The target was the Stage 0 sporulation protein A homolog from Eubacteriales.

Target sequence: MIHIAIVEDEAFYVQQIQNYMERYRQESRREISVTVYSDGEDILDNYKGDYDIILMDIQMRFMDGMTAAKNIRKLDDAVVIMFITNMTQYAVQGYEVDALDYIIKPVEYFAFSQKLEKAVGRIRRRKRFYVTIPVEEGIQKLDVSSIYYIEARGHQAVYRTDSGAYTARAALKDLEGAMEQHGFYRCSKGYLVNMNLVEGISGGDCIIHGEKIPIGRSKKKEFMECLIRYMNMEGN

Starting nanobody, numbered sequentially along the chain: QVQLQESGGGLVQAGGSLRLSCAASGSTVSKYSVTWYRQAPGKQREWVATMNRQGYLLYASSVEGRFTLSRDNAKNTVYLQMNSLKPEDTAVYYCNLLKDGVRYWGQGTQVTVSS

In silico complex, binder last:
């Protein structure tokens, strides 16, 4: 599923671009989700980095598209930005925000489809966060998003990941602050779980990677509040 | 009903400082984006700064480094601290709250920066 945002304040152009997008979807057979915003402030309102491509008009009522693109880049350096505009004098400024290209209005389907296909080819993976842990025979680099949970085992921490288990000399107490920034939660004395990967709750345990991980009695309320917040972010 | 009231404007010499307040009723400022705009006589309204729903602080390049957003949840108020003011900052300043696709505006507060 390719997620595309359209930021355009004129209904005529929104309709035109949506019509072209539907034709492109049918001809390319790509799965595409489209979200429309009427202003640069609107797309920035609750920006979560969920778009692969942003199609942005420059001249808009409240926040112009160049200003919006600059602020998006403060939050997201991976999204493909393309301008759709009748203002050719801004082509050089698009370089400043790492924009892929621009399309001059009035938009023709052939030009639209070619530039959109180019943008699809430039979709980049989301920025990855890594931790480096000391293991018995050296150093292991782990993608934070691949870690299901960290289990305490004596004076050691066991990292359970999609590529296997990795053991480092560490206490969960010392890891908690750093890992919390990546959506981990200390649900009990023995476990630090990745809330992004929790599948549900059963019998007072959280379910993650098909396993039951105990939730401390004093932690159950806060765990549920955190889990609901991550579930309400549906579409991540 | 959401209502916004700006305050803290006034006359100040260039290089001086002012703190604008946007006090809200009928809605909670911490749940929604709150934005400052300004409009000088004869000019288009200009975006100044936004505190978005996630708490990110976003600034126009013309004010970045000089203006700072903050919030007091107990008073349900967003502040715009304006330092190193220039005559070009002279305008009526408006706050705006974006709730469920609807923009709610205050009446504005005048800021005048003398040379």
């Amino acid at each position: 599923m390719i997620h595309i945002a359209i930021v355009e304040d004129e209904a005529f152009y929104v309709q035109q671009i949506q019509n072209y997008m539907e034709r492109y979807r049918q001809e390319s057979r790509r799965e595409i989700s489209v979200t429309v915003y009427s202003d640069g402030e609107d797309i920035l309102d609750n920006y979560k980095g969920d778009y692969d491509i942003i199609l942005m008009d420059i001249q808009m009522r409240f926040m112009d598209g160049m200003t919006a693109a600059k602020n998006i880049r403060k939050l997201d350096d991976a999204v493909v930005i393309m301008f759709i505009t009748n203002m050719t004098q801004y082509a050089v400024q698009g370089y400043e925000v790492d924009a892929l290209d621009y399309i001059i209005k009035p938009v023709e389907y052939f030009a639209f489809s070619q530039k959109l296909e180019k943008a699809v080819g430039r979709i980049r993976r989301r920025k990855r966060f890594y931790v480096t842990i000391p293991v018995e025979e050296g150093i292991q680099k782990l993608d934070v998003s691949s870690i299901y949970y960290i289990e305490a085992r004596g004076h050691q921490a066991v990292y359970r990941t999609d590529s296997g288990a990795y053991t480092a000399r560490a206490a969960l107490k010392d890891l908690e602050g750093a890992m919390e920034q990546h959506g981990f939660y200390r649900c009990s004395k023995g476990y630090l779980v990745n809330m992004n990967l929790v599948e549900g709750i059963s019998g007072g345990d959280c379910i993650i990677h098909g396993e039951k991980i105990p939730i401390g009695r004093s932690k159950k309320k806060e765990f549920m509040e955190c889990l609901i917040r991550y579930m309400n972010m549906e579409g991540n | 009903q959401v209502q916004l009231q700006e305050s803290g404007g006034g006359l100040v010499q260039a290089g001086g400082s002012l703190r604008l307040s946007c006090a809200a009723s009928g809605s909670t400022v911490s749940k929604y984006s709150v934005t400052w705009y300004r409009q000088a006589p004869g000019k288009q309204r200009e975006w100044v700064a936004t505190m978005n729903r996630q708490g990110y602080l976003l600034y126009a390049s013309s004010v970045e480094g000089r203006f700072t957003l903050s919030r007091d949840n107990a008073k349900n108020t967003v502040y715009l601290q304006m330092n190193s003011l220039k005559p070009e900052d002279t305008a009526v300043y408006y706050c705006n709250l974006l709730k469920d696709g609807v923009r709610y505006w205050g009446q504005g507060t005048q800021v005048t920066v003398s040379s």

All structures and outcomes here were predicted by a model, not measured.

## S33N

Binder S33, in CDR1, hydrogen-bonded to target D45. Set against the starting design, the S33N variant was a weaker predicted binder. It could not be placed reliably on the target, so I can only suggest that serine's short hydroxyl suited the spacing to that carboxylate.

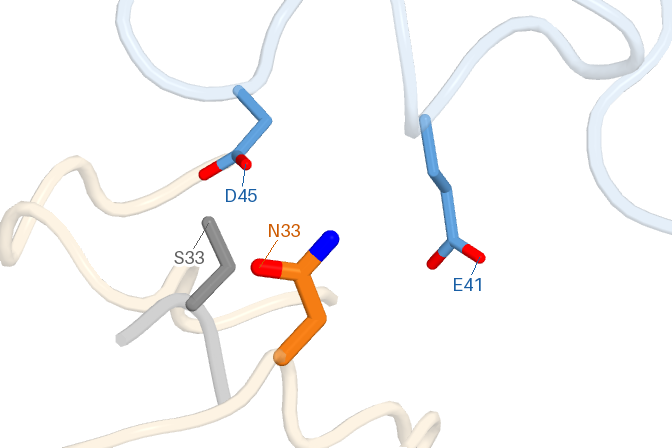
S33N near target E41 and D45, with the old side chain gray, the new one orange and target residues blue. Throughout, dashed lines are the polar contacts of just the one model drawn; a bond that most other predictions lack is treated as absent in the text.

## S33D

The same serine, partner of target D45, became aspartate. For this variant, predicted binding deteriorated. No trustworthy pose emerged, but a carboxylate so close to D45 would plausibly be repelled.

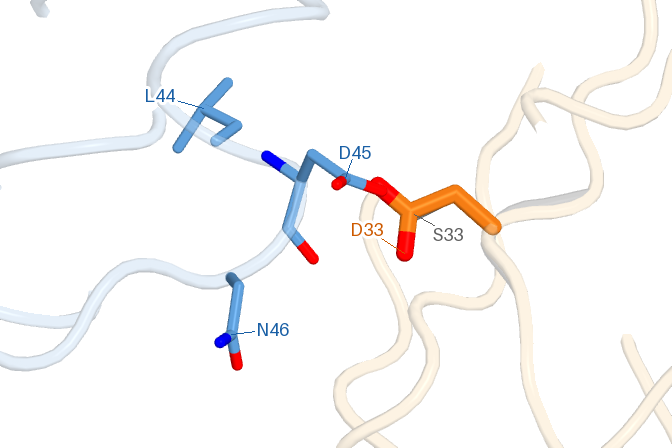
S33D laid onto the earlier pose, beside target L44, D45 and N46.

## T35H

Binder T35, also in CDR1, lay against target E41 and hydrogen-bonded to it. T35H came out likely on par with the running best in predicted binding. Histidine reproduced both interactions, suggesting room for a larger polar group but no benefit from it. Threonine stayed.

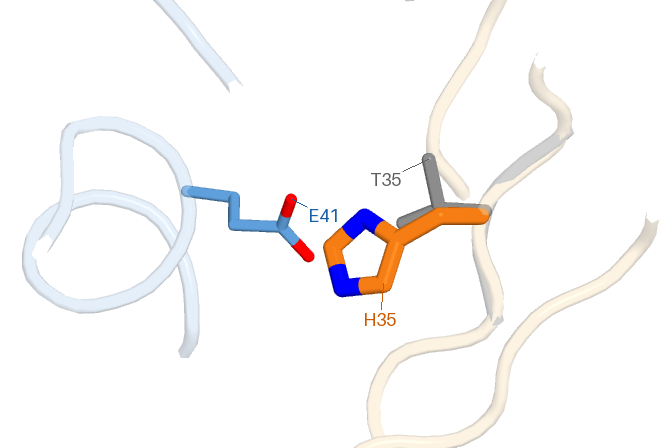
T35H beside target E41, with the old binder laid onto the new pose.

## R103Y

In CDR3, binder R103 formed salt bridges with target E41 and D42 and rested against F62. Predicted binding after R103Y was worse than that of the running best. The pose was uncertain; an aromatic ring might suit F62, but could not replace the charge pairing.

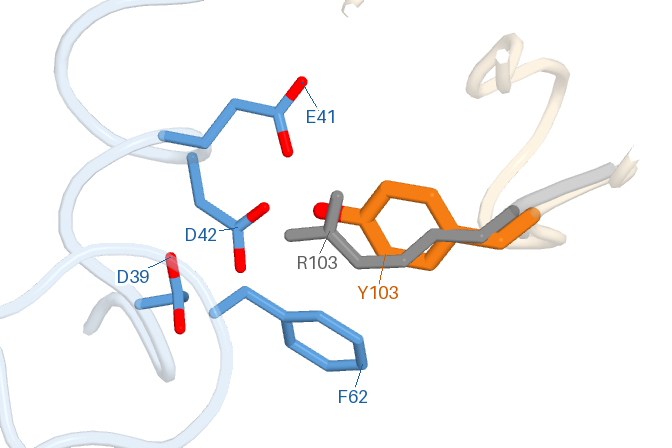
R103Y laid onto the earlier pose, among target D39, E41, D42 and F62.

## R103N

Asparagine then replaced this arginine, with its contacts to target E41, D42 and F62. With R103N, the binder was predicted to hold the target less firmly. Again there was no dependable pose. Taken with tyrosine, the result suggested that this acidic patch favored a long, positive side chain.

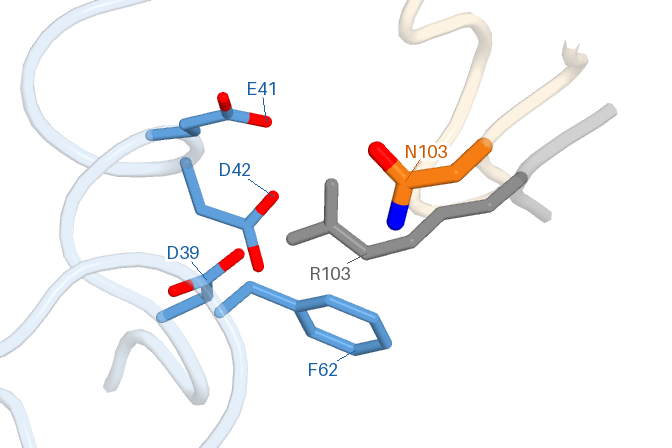
R103N with target D39, E41, D42 and F62.

## Y56N

Binder Y56, in CDR2, leaned on target L75. The predicted effect of Y56N was to strengthen binding, and it entered the running best. Asparagine still touched L75, while binder Q54 traded its hydrogen bond to the target Y47 backbone for one to target N46. The smaller residue may have let the loop settle more favorably.

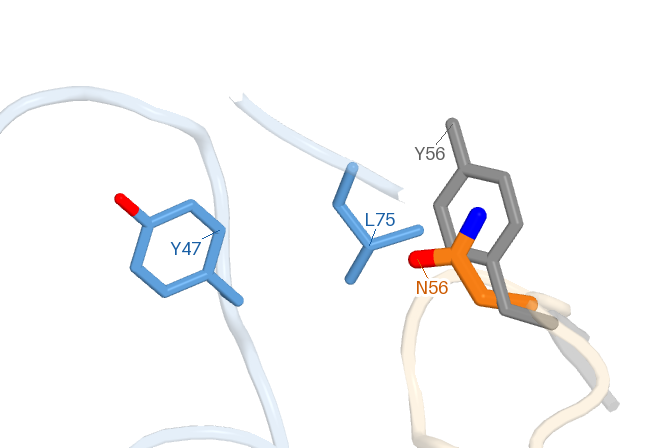
Y56N with target Y47 and L75.

## R53K on the Y56N background

Binder R53, in CDR2, held target D45 through a salt bridge and a backbone-to-backbone hydrogen bond, and lay along D45 and N46. The R53K variant was a weaker predicted binder than the running best. Lysine kept the backbone bond and the packing but lost the salt bridge. Positive charge alone apparently could not stand in for arginine's broad guanidinium group.

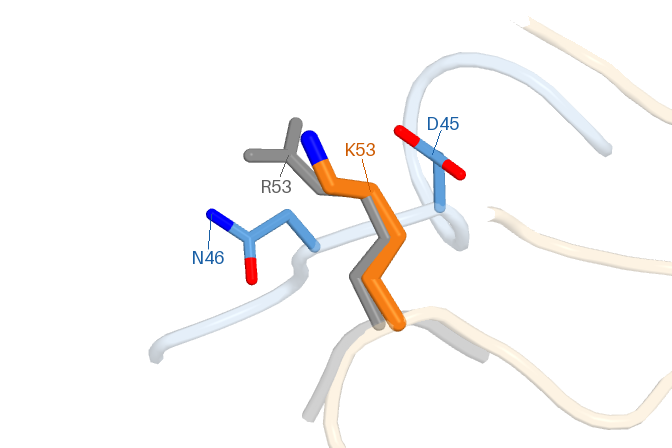
R53K with target D45 and N46.

## L98R

Binder L98, in CDR3, placed a hydrophobic side chain against target D45. For the L98R variant, predicted binding improved, and the substitution was carried forward with Y56N.

The arginine formed salt bridges with target D39 and D42 and lay against D42. Binder R103 exchanged its salt bridge to D42 for one to D39, and binder Y59 gained a backbone hydrogen bond to target K74. The likely benefit was fuller pairing of the acidic cluster, now shared between neighboring arginines.

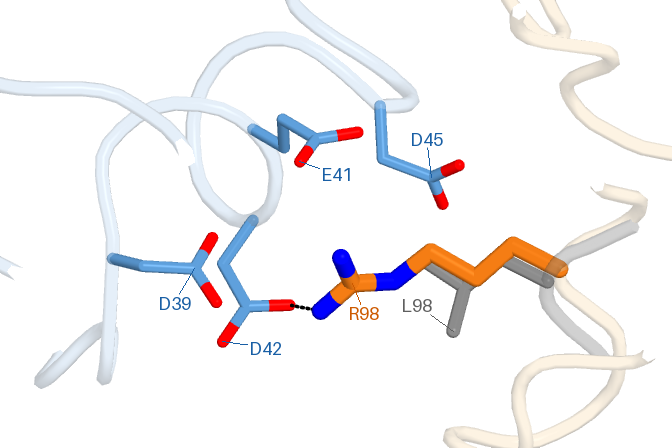
L98R among target D39, E41, D42 and D45.

## R53K on the Y56N+L98R background

Lysine was tried again at binder R53, which still gripped target D45 and touched N46. This variant came out far looser than the running best in the prediction. Only packing against D45 survived at this position. Binder R98 picked up a salt bridge to D45, but that apparently did not compensate for the salt bridge and backbone bond lost at position 53.

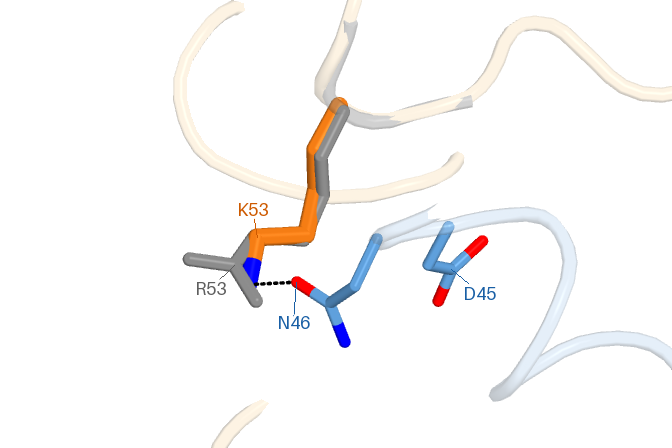
R53K beside target D45 and N46, with the old binder laid onto the new pose.

## R53Y

Tyrosine next replaced binder R53, the charged partner of target D45. Predicted binding was far worse than that of the running best. The ring touched target D45 and N46, and tyrosine hydrogen-bonded to N46, but the salt bridge and backbone bond were gone.

Binder T35 and R98 gained contacts with target E41, and binder N52 with the D45 backbone. Meanwhile, binder Q54 lost target K48, and binder N56 and L58 lost target L75. I read this as CDR2 seating less well without its arginine.

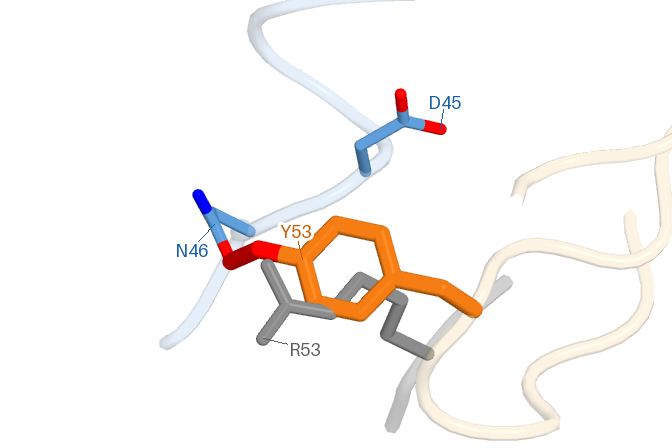
R53Y with target D45 and N46.

## Q54H

Binder Q54, in CDR2, hydrogen-bonded to target N46 and lay against N46 and K48. With Q54H, the binder was expected to hold the target far less firmly. No reliable pose was available to explain this, though a rigid ring might not reproduce glutamine's flexible reach.

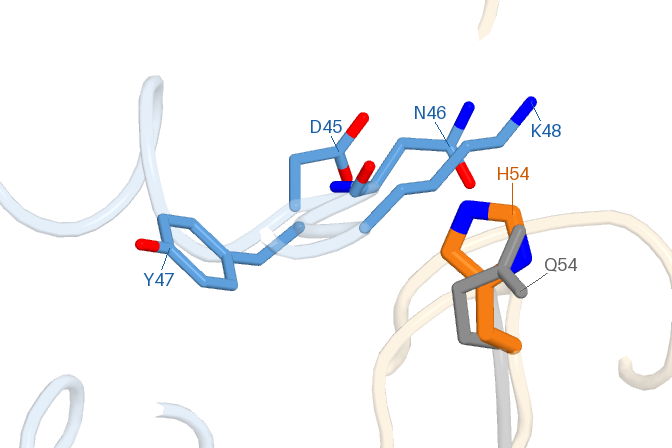
Q54H laid onto the earlier pose, near target D45, N46, Y47 and K48.

## R98K

Binder R98 bridged target D39 and D42. The computed effect of R98K was to weaken binding. Lysine paired only with D42, and the backbone hydrogen bond from binder Y59 to target K74 disappeared. Arginine's longer, forked side chain probably spanned the carboxylates better.

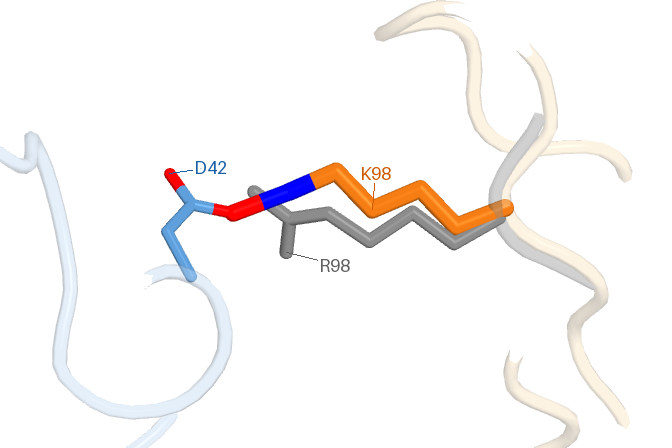
R98K beside target D42, with the old binder laid onto the new pose.

## T50I

Binder T50, in CDR2, only grazed target E41. Set against the running best, the T50I variant was a stronger predicted binder, and the substitution joined Y56N+L98R. Isoleucine made fuller contact with E41, binder T35 regained its packing there, and binder L58 reached target K74. Glutamate has a nonpolar stem beneath its charge, and isoleucine may have filled spare space beside it.

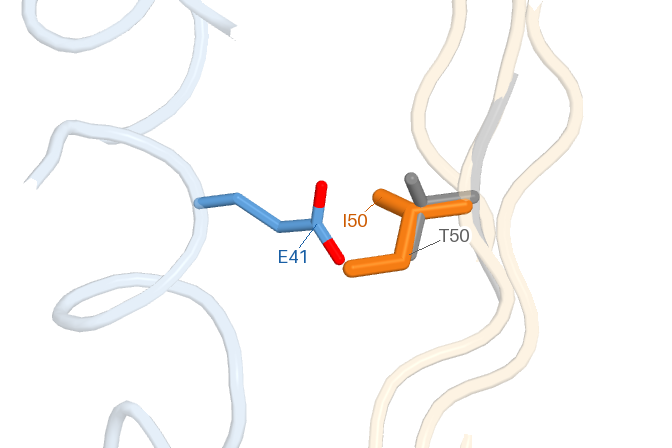
T50I with target E41.

## L58F

Binder L58, in CDR2, nestled among target L44, N71, K74 and L75. For the L58F variant, predicted binding deteriorated sharply. Phenylalanine kept the other neighbors but lost K74, as did the backbone of binder Y59. The ring was probably too bulky or too flat for a site that fitted leucine.

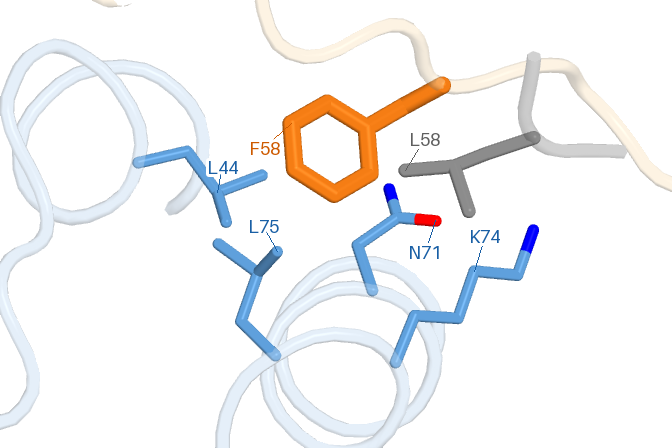
L58F among target L44, N71, K74 and L75.

## R53K on the T50I+Y56N+L98R background

Lysine once more replaced binder R53, whose contacts with target D45 and N46 were unchanged. The prediction came out looser than the running best. This time lysine preserved every interaction, including the salt bridge, so the contacts did not explain the loss.

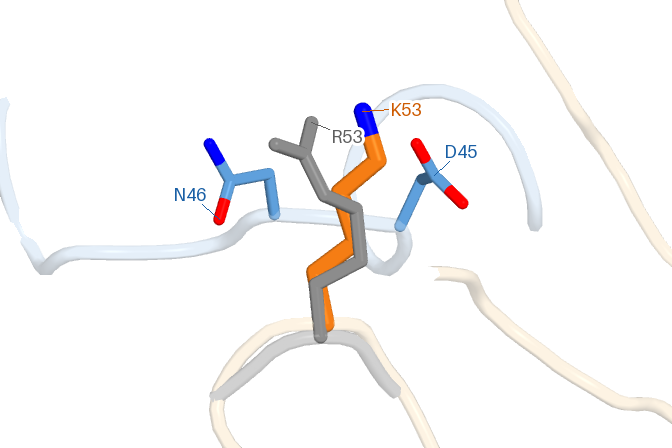
R53K near target D45 and N46, with the old binder laid onto the new pose.

## R53H

Histidine then took the place of binder R53 against target D45 and N46. Modelled binding after R53H was far worse than that of the running best. Histidine retained the backbone bond and packing with D45 and hydrogen-bonded to N46, but made no salt bridge. Being shorter and mostly neutral, it was presumably a poor partner for the aspartate.

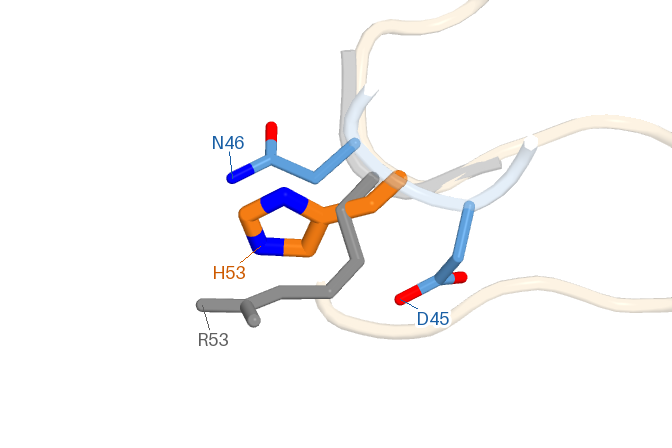
R53H with target D45 and N46.

## N52S

Binder N52, in CDR2, hydrogen-bonded to the backbone of target L44 and touched D45. With N52S, the binder was predicted to hold the target far less firmly. Serine still touched D45 but lost the L44 bond. Binder S33 also lost its bond to the target D45 backbone, and binder R98 its packing against target D42. Asparagine's extra reach may therefore have helped position the neighboring loops.

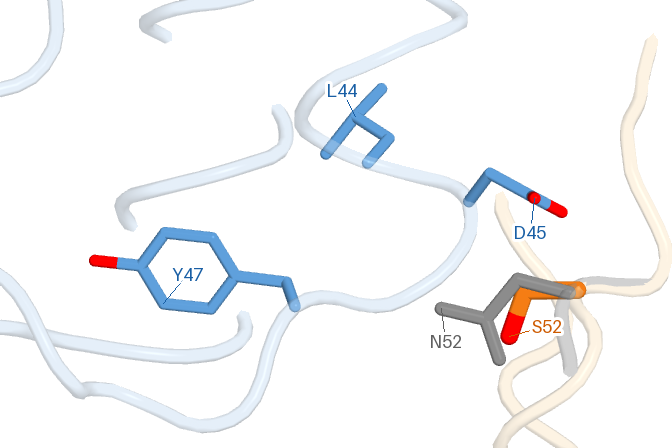
N52S with target L44, D45 and Y47.

## The final design

The overall best was T50I+Y56N+L98R. It was predicted to bind far better than the starting nanobody, with moderate confidence in the modelled interface.

Final sequence: QVQLQESGGGLVQAGGSLRLSCAASGSTVSKYSVTWYRQAPGKQREWVAIMNRQGNLLYASSVEGRFTLSRDNAKNTVYLQMNSLKPEDTAVYYCNLRKDGVRYWGQGTQVTVSS

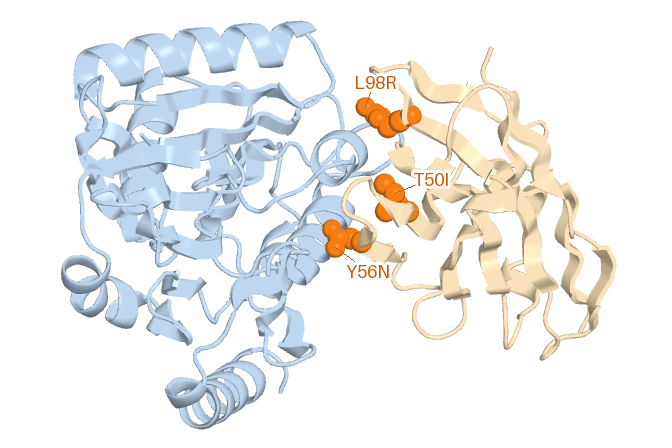
The final complex, with the target pale blue, the binder pale orange and the side chains changed by T50I+Y56N+L98R as orange spheres.

## What this target wants

The predictions favored arginines facing the target's acidic stretch: binder R53 at target D45, R98 at D39 and D42, and R103 at D39 and E41. Lysine fell short at binder positions 53 and 98, as did the neutral replacements tried at 53 and 103.

Around these charges, they favored polar groups of the appropriate length: binder S33 for target D45, N52 for the L44 backbone, and Q54 for N46. Binder position 35 accepted threonine or histidine. For packing, the preferred binder residues were I50 against target E41, N56 beside target L75, and L58 among target L44, N71, K74 and L75. The binder's framework also contributed, with Y37, W47 and W105 around target F62 and M63, and E64 paired with target K74, though these were never varied.

On these predictions, a binder should avoid asparagine or aspartate at 33, serine at 52, and the ring-bearing residues tried at 53, 54, 56, 58 and 103.